User: The target is a YbaB/EbfC family DNA-binding protein from Pseudonocardiaceae, possibly just one domain: MDLDDLENMVDDWDRSAQRQLAGFQAMGEQVQQLSARGEAEQGAVVVTVGPNGIPTDVSMTAKVRQLSPEQIAAAVLTAMRAAQAEYSRRLGEIMAETVGPDDPVTRHVVAEAQKTFPAPEPEAAPPPATEPEDPDDFSGNSWLEKDR

The starting design is a 67-residue minibinder: SKREKLLKLIDRIERAKDSIIDKLERTLRPSGLFEALAEFIFSRVVDYLEPKEDEIVDAIEKALEDD

Structure prediction before any mutation:
């Protein structure tokens, strides 16, 4: 192997390594700016998360006055989980665009993010009413809206 | 000389590796990723780069021995 061949090997290695570094630099810039929102109670509660999926803001509308304290607490957790799932999804998009969709690092990061912040159940359709009037449901009928 | 150029190639690739590793660490540390994930990424990139760099250094060292 002559000197020109060895120089080419070093050049190729360096070019490949610089390309990989540039992908992670682009990733780092975009992840630092990443935030995501989630909502509950038809937008009455909105949670925003920032880096690492850490909540940075909780906002509420006047609609929460129609909710019990327990319902508000549950809405915050629901909105937070939705925000974190969206964060995970956005992180996956950033990794695919910067590092590459097929890179083993991208696949690992996406998998770990989904384990940490699982997507909520699909909301593609309202749950079908399996039974509109279960006798047990009637026991909780604070719906004063009688079927009359 | 050929020997001098071969020694410069080793120096060049080692410096490039050190520079890339330093820049990668400085990129990942403030990225907002979990520490364990940043460490995983760092380890995987190093595991990709070092065996390839070692192969090239070995080839250069064999060329130096023929001198």
């Amino acid at each position: 192997m002559d000197l020109d061949d060895l120089e080419n090997m070093v050049d190729d290695w360096d070019r490949s390594a610089q390309r990989q570094l540039a992908g992670f630099q682009a990733m780092g810039e975009q992840v630092q700016q990443l935030s995501a929102r989630g909502e509950a109670e038809q937008g009455a509660v909105v949670v925003t998360v920032g880096p690492n999926g850490i909540p940075t803001d909780v906002s509420m509308t006047a609609k929460v006055r129609q909710l019990s304290p327990e319902q508000i607490a549950a809405a915050v957790l629901t909105a937070m989980r939705a925000a974190q799932a969206e964060y995970s999804r956005r992180l996956g998009e950033i990794m695919a665009e910067t590092v590459g969709p097929d890179d083993p690092v991208t696949r690992h990061v996406v998998a770990e993010a989904q384990k940490t912040f699982p997507a909520p159940e699909p909301e593609a359709a309202p749950p079908p009413a399996t039974e509109p009037e279960d006798p047990d449901d009637f026991s909780g009928n604070s719906w004063l809206e009688k079927d009359r | 000389s050929k020997r001098e150029k071969l020694l410069k190639l080793i120096d060049r690739i080692e410096r490039a590796k050190d520079s890339i590793i330093d820049k990668l660490e400085r990129t990942l540390r403030p990225s907002g990723l979990f520490e364990a994930l940043a460490e995983f990424i760092f380890s995987r990139v190093v595991d990709y780069l070092e065996p390839k760099e070692d192969e090239i250094v070995d080839a250069i060292e064999k060329a130096l021995e023929d001198d």

How does it sit?

Expert: All structures and binding effects here are computed, not measured. Two binder helices lie along the target's helical stretch from Leu3 to Gln25, the second also reaching target Val105, His108 and Val109. Their connecting loop meets target Met27, Gln32 and Asn52. Each round makes replacements in the binder, starting from the running best, and only improvements are kept.

User: Phe40 touches target His108, and Tyr48 target Gln20. True or false: phenylalanine 40 to tryptophan with tyrosine 48 to glutamate changes predicted binding very little.

Expert: False; predicted binding improves, and both are kept. Trp40 covers target Val105 as well as His108, while Glu48 only grazes Gln20. The larger ring may bury more nonpolar surface, though either replacement could be responsible.

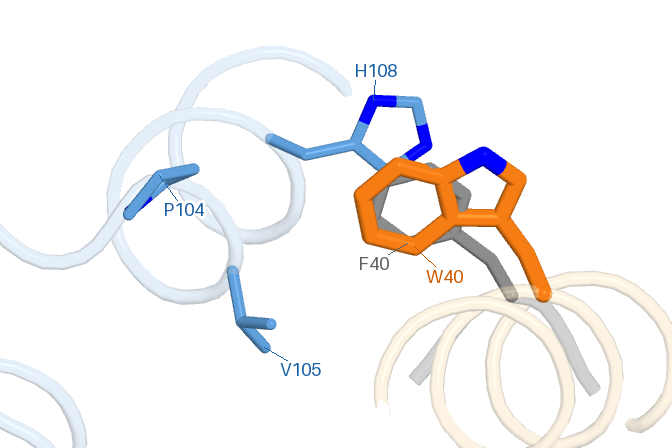
Phenylalanine 40 to tryptophan beside target Pro104, Val105 and His108, with old side chains gray, new ones orange and target residues blue. In every panel, a dashed line is a polar contact in that particular model; the discussion ignores those that don't recur across predictions.

User: Ala16 grazes target Trp13 and Asp14. Loop residue Phe34 contacts target Asn52, Thr116 and Phe117. Does alanine 16 to threonine with phenylalanine 34 to alanine improve affinity?

Expert: Yes, predicted affinity improves, and this becomes the running best. Thr16 rests on target Trp13, while Ala34 only brushes Asn52. Binder Ser31 gains contact with target Gly28 and a backbone hydrogen bond with Gln32, and binder Leu33 reaches target Val31. Removing the ring may let the loop settle, though Thr16 could also contribute.

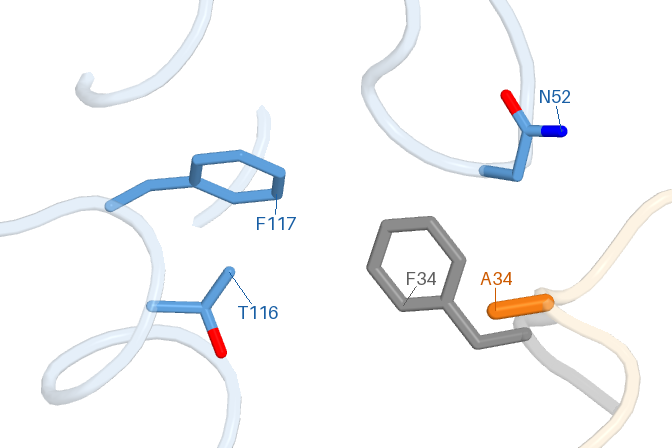
Phenylalanine 34 to alanine, with target Asn52, Thr116 and Phe117.

User: Leu24 sits against target Phe24, and Trp40 against target Val105 and His108. Say we make leucine 24 to isoleucine and tryptophan 40 to glutamate. Gain, loss, or no real change?

Expert: A large predicted loss. Ile24 leaves target Phe24, and Glu40 hydrogen-bonds to target His108 but gives up Val105. Binder Glu48 also ends up near the like charge of target Asp103. One hydrogen bond probably cannot repay two lost nonpolar contacts.

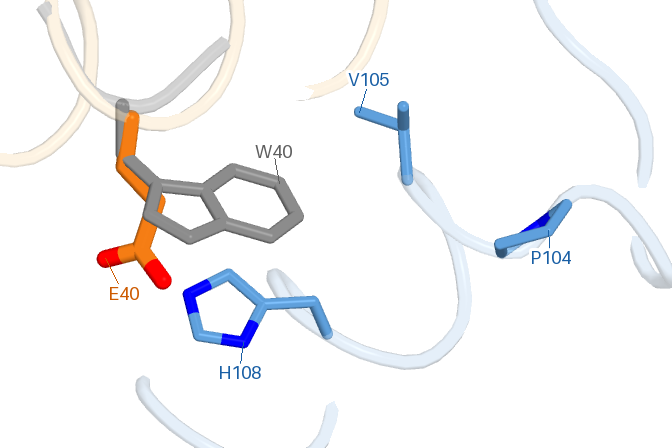
Tryptophan 40 to glutamate, with target Pro104, Val105 and His108.

User: Arg29 has no steady target contact, and Glu53 leans on target Trp13. True or false: arginine 29 to lysine with glutamate 53 to methionine changes little.

Expert: True, by the prediction, so neither is kept. Lys29 finds no steady partner either, and Met53 still meets target Trp13, presumably much as glutamate's carbon chain does.

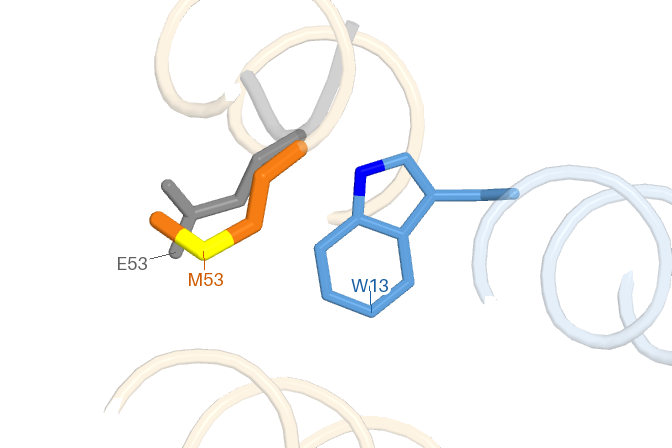
Glutamate 53 to methionine, with target Trp13.

User: Ile20 touches target Ala17, and Lys52 brushes target Trp13. Does isoleucine 20 to valine with lysine 52 to arginine improve affinity?

Expert: No, predicted affinity is steady. The shorter Val20 only skims target Ala17, Gln18 and Leu21, while Arg52 lies against Trp13. The effects may be small or may cancel.

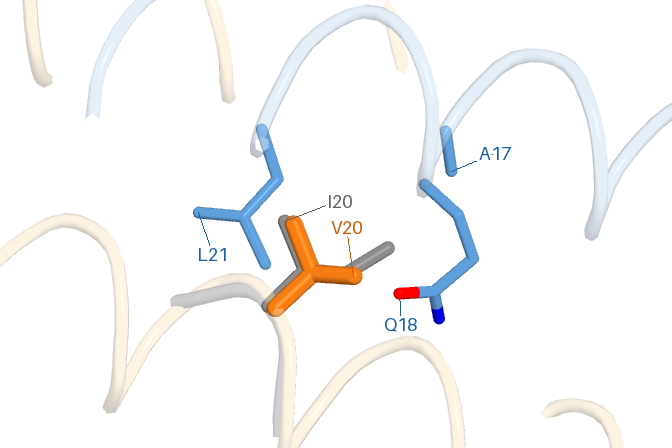
Isoleucine 20 to valine, with target Ala17, Gln18 and Leu21.

User: Leu9 contacts target Leu6, Glu7 and Val10, and Glu53 target Trp13. Suppose we make leucine 9 to tyrosine and glutamate 53 to tyrosine. Gain, loss, or neither?

Expert: No real change is predicted. Tyr9 trades target Leu6 for Leu3, and Tyr53 stays on Trp13. Both sites seem to have room for a ring without profiting from it.

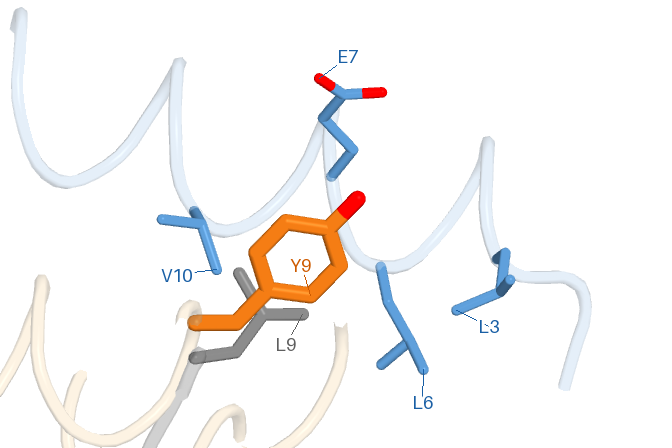
Leucine 9 to tyrosine, with target Leu3, Leu6, Glu7 and Val10.

User: Leu33 nestles against target Met27 and Val31, and Glu53 against target Trp13. True or false: leucine 33 to tryptophan with glutamate 53 to asparagine changes little.

Expert: False; predicted binding deteriorates sharply. Asn53 retains target Trp13, and Trp33 adds target Leu91 and Val109. However, binder Thr27 loses target Gln25, and binder Ser31 loses target Gly28 and Gln32. The bulky ring may push the loop out of place.

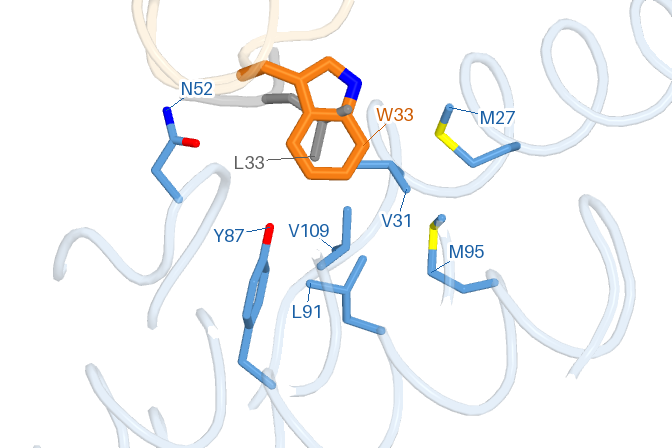
Leucine 33 to tryptophan, with target residues including Met27, Val31, Leu91 and Val109.

User: Leu6 touches target Leu3, and Ile20 target Ala17. Does leucine 6 to proline with isoleucine 20 to phenylalanine improve affinity?

Expert: No, modelled affinity holds steady. Pro6 keeps target Leu3, and Phe20 adds target Leu21. Proline usually strains a helix, but may be tolerated this near its start. Position 20 appears to accept various nonpolar sizes.

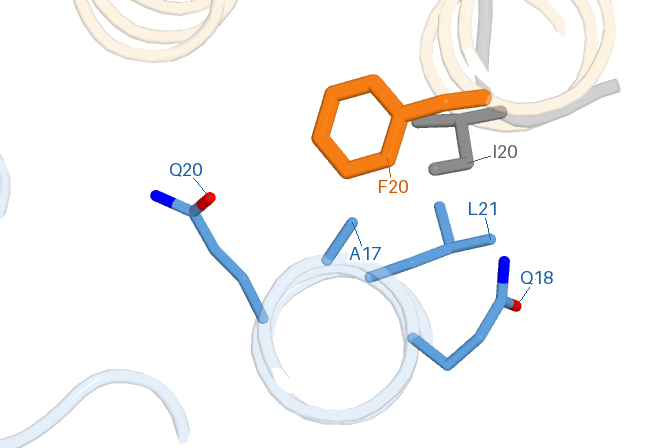
Isoleucine 20 to phenylalanine, with target Ala17, Gln18, Gln20 and Leu21.

User: Leu24 rests on target Phe24, and Leu49 on target Trp13. Say we make leucine 24 to isoleucine and leucine 49 to tyrosine. Gain, loss, or neither?

Expert: A large predicted loss. Ile24 again leaves target Phe24. Tyr49 leaves target Trp13, hydrogen-bonding instead to target Gln20 and the Ala17 backbone. Losing contact with two aromatic rings probably outweighs those bonds, and isoleucine's branch near the backbone may fit poorly where leucine reaches.

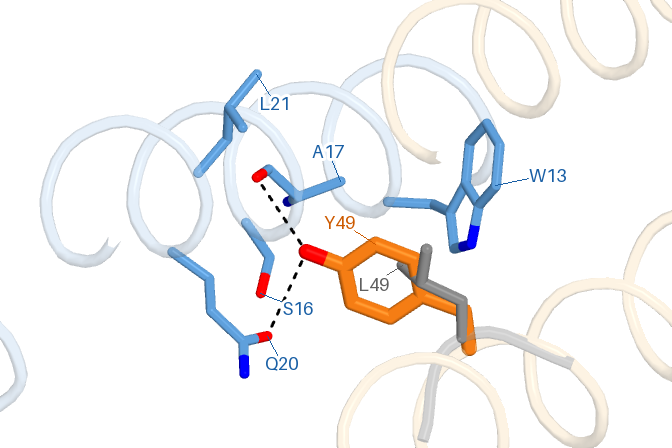
Leucine 49 to tyrosine, with target residues including Trp13, Ala17 and Gln20.

User: Ile13 contacts target Val10 and Trp13, and Ile56 target Met9 and Trp13. True or false: isoleucine 13 to glutamate with isoleucine 56 to leucine changes little.

Expert: True; predicted binding is similar. Both retain their partners, although Glu13 sits near the negative charge of target Asp14. Binder Lys17 and Ile20 pick up target Trp13, which may compensate.

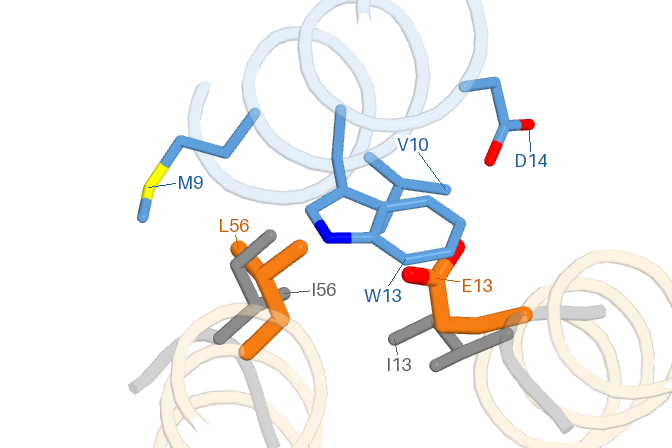
Isoleucine 56 to leucine and isoleucine 13 to glutamate, with target Met9, Val10, Trp13 and Asp14.

User: Ala34 grazes target Asn52, and Glu48 target Gln20 and Pro104. Does alanine 34 to histidine with glutamate 48 to isoleucine improve affinity?

Expert: No, predicted affinity drops steeply. His34 still just brushes target Asn52, and Ile48 target Gln20, so the contacts don't explain it. Notably, this pair restores a ring at 34 and removes the charge at 48, reversing features of both earlier gains.

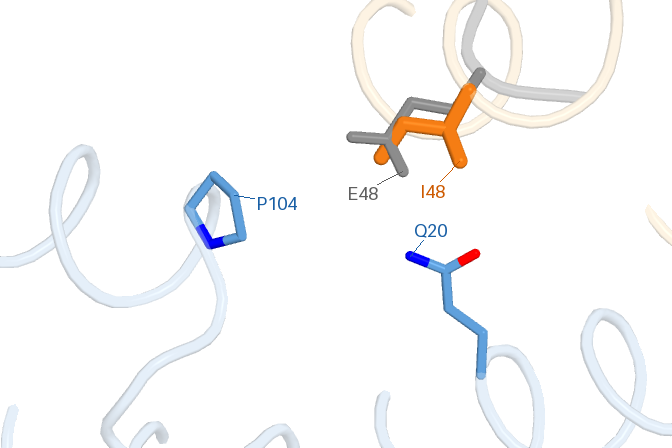
Glutamate 48 to isoleucine, with target Gln20 and Pro104.

User: Leu24 meets target Phe24, and Ile56 target Met9 and Trp13. Suppose we make leucine 24 to glutamate and isoleucine 56 to asparagine. Gain, loss, or neither?

Expert: A large predicted loss. The complex is too uncertain to assign new contacts. Both replacements put polar groups at nonpolar sites, where shedding water would probably be costly.

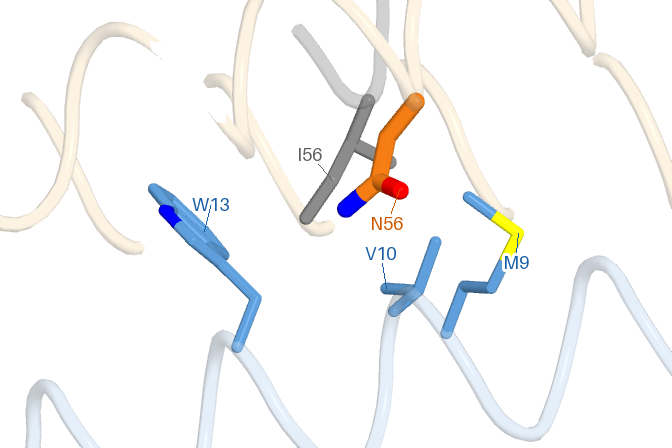
Isoleucine 56 to asparagine, with target Met9, Val10 and Trp13.

User: Pro30 skims target Gln32, while Ser31 touches target Gly28 and bonds backbone to backbone with Gln32. True or false: proline 30 to arginine with serine 31 to tyrosine changes little.

Expert: False; computed binding deteriorates greatly. Arg30 hardly engages. Tyr31 touches target Gly28 and Gln32, but the backbone bond disappears, and binder Leu33 loses target Met27 and Val31. Lost proline rigidity or added bulk may reshape the loop.

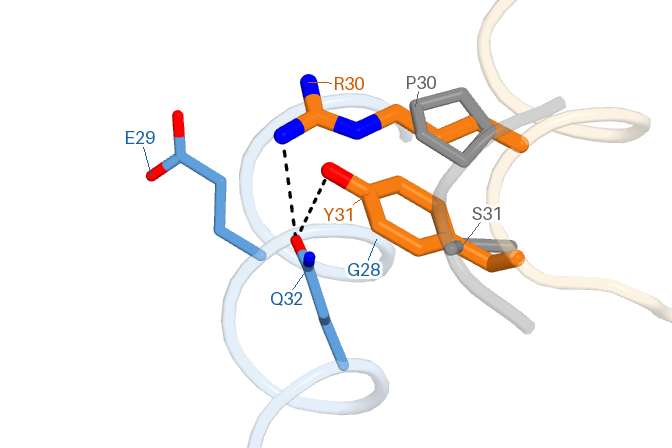
Serine 31 to tyrosine and proline 30 to arginine, with target Gly28, Glu29 and Gln32.

User: Leu33 contacts target Met27 and Val31, and Trp40 target Val105 and His108. Does leucine 33 to tyrosine with tryptophan 40 to tyrosine improve affinity?

Expert: No, predicted affinity falls a long way. Tyr33 loses both partners, Tyr40 keeps only target His108, and the loop's backbone bonds to target Gln32 and Asn52 vanish. As with tryptophan, a ring at 33 seems to unseat the loop, though Tyr40 may share the blame.

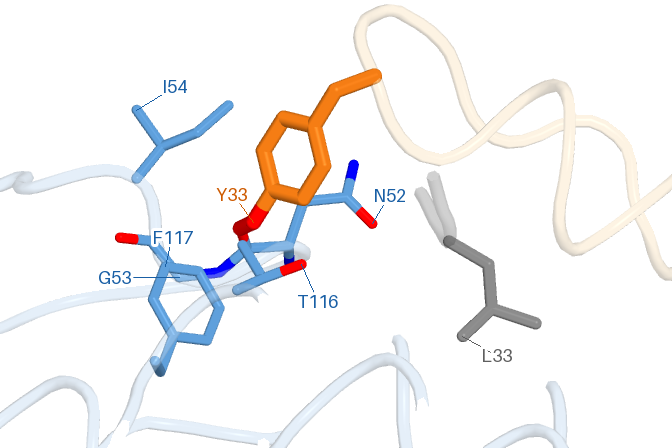
Leucine 33 to tyrosine, with the old binder overlaid on the new pose near target residues including Asn52, Thr116 and Phe117.

User: Leu49 rests on target Trp13, and Ala59 grazes target Met1 and Leu6. Say we make leucine 49 to tyrosine and alanine 59 to methionine. Gain, loss, or neither?

Expert: A predicted loss. Met59 reaches target Met1 and Met9, but Tyr49 again abandons Trp13 for Ala17, the likely cost. The drop is milder than when Tyr49 accompanies Ile24, suggesting that binder Leu24 matters too.

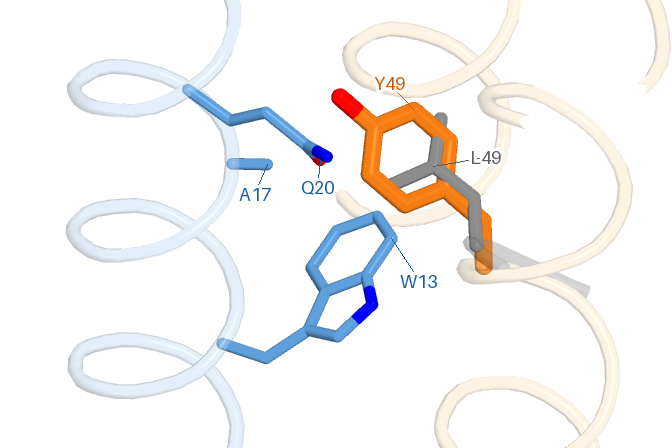
Leucine 49 to tyrosine, with target Trp13, Ala17 and Gln20.

User: Arg44 brushes target Pro104 and Val105, and Glu53 touches target Trp13. True or false: arginine 44 to leucine with glutamate 53 to leucine changes little.

Expert: False; predicted binding deteriorates. Leu44 meets target Val105 and His108, and Leu53 keeps Trp13. Yet binder Ile13 loses target Trp13, and binder Ser31 loses target Gly28 and Gln32. The added packing may shift the whole binder.

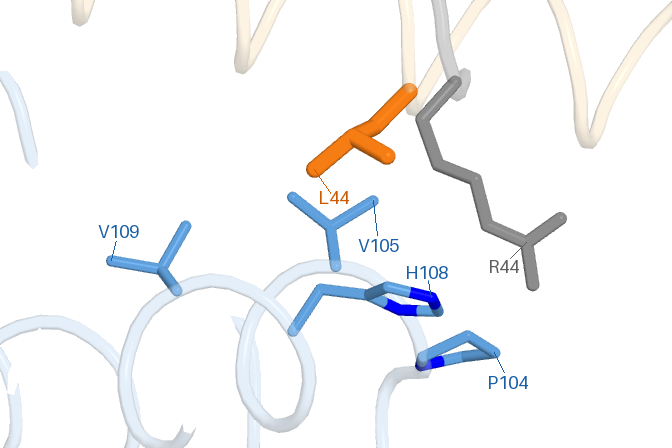
Arginine 44 to leucine, with target Pro104, Val105, His108 and Val109.

User: Which design is best overall?

Expert: The one from round two, carrying Thr16, Ala34, Trp40 and Glu48. It is predicted to bind far better than the start, with a confidently modelled interface: SKREKLLKLIDRIERTKDSIIDKLERTLRPSGLAEALAEWIFSRVVDELEPKEDEIVDAIEKALEDD

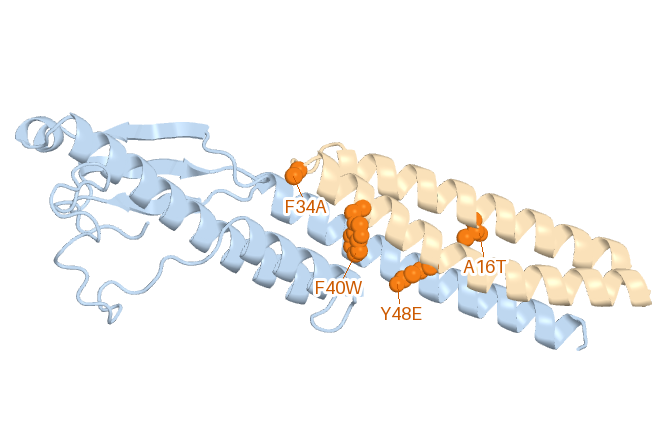
The whole final complex, target pale blue and binder pale orange, with side chains that differ from the start as orange spheres.

User: What does this target want from a binder?

Expert: The predictions favor well-fitted nonpolar side chains: leucine at binder position 24 against target Phe24, leucine at 49 and isoleucine or leucine at 56 against target Trp13, and tryptophan at 40 over target Val105 and His108. They favor a compact loop, with Pro30, Ser31 and Ala34, leucine at 33 against target Met27 and Val31, and backbone bonds to target Gln32 and Asn52. Binder Thr16, Arg44 and Glu48 are worth retaining, while positions 6, 9, 13, 20, 29, 52 and 53 appear more forgiving.

Since replacements come in pairs, individual contributions remain inferences. Still, the predictions argue against rings in the loop, polar groups at 24 or 56, and trading nonpolar packing for hydrogen bonds. Extra contacts seem to offer little if the rest of the binder must shift to make them.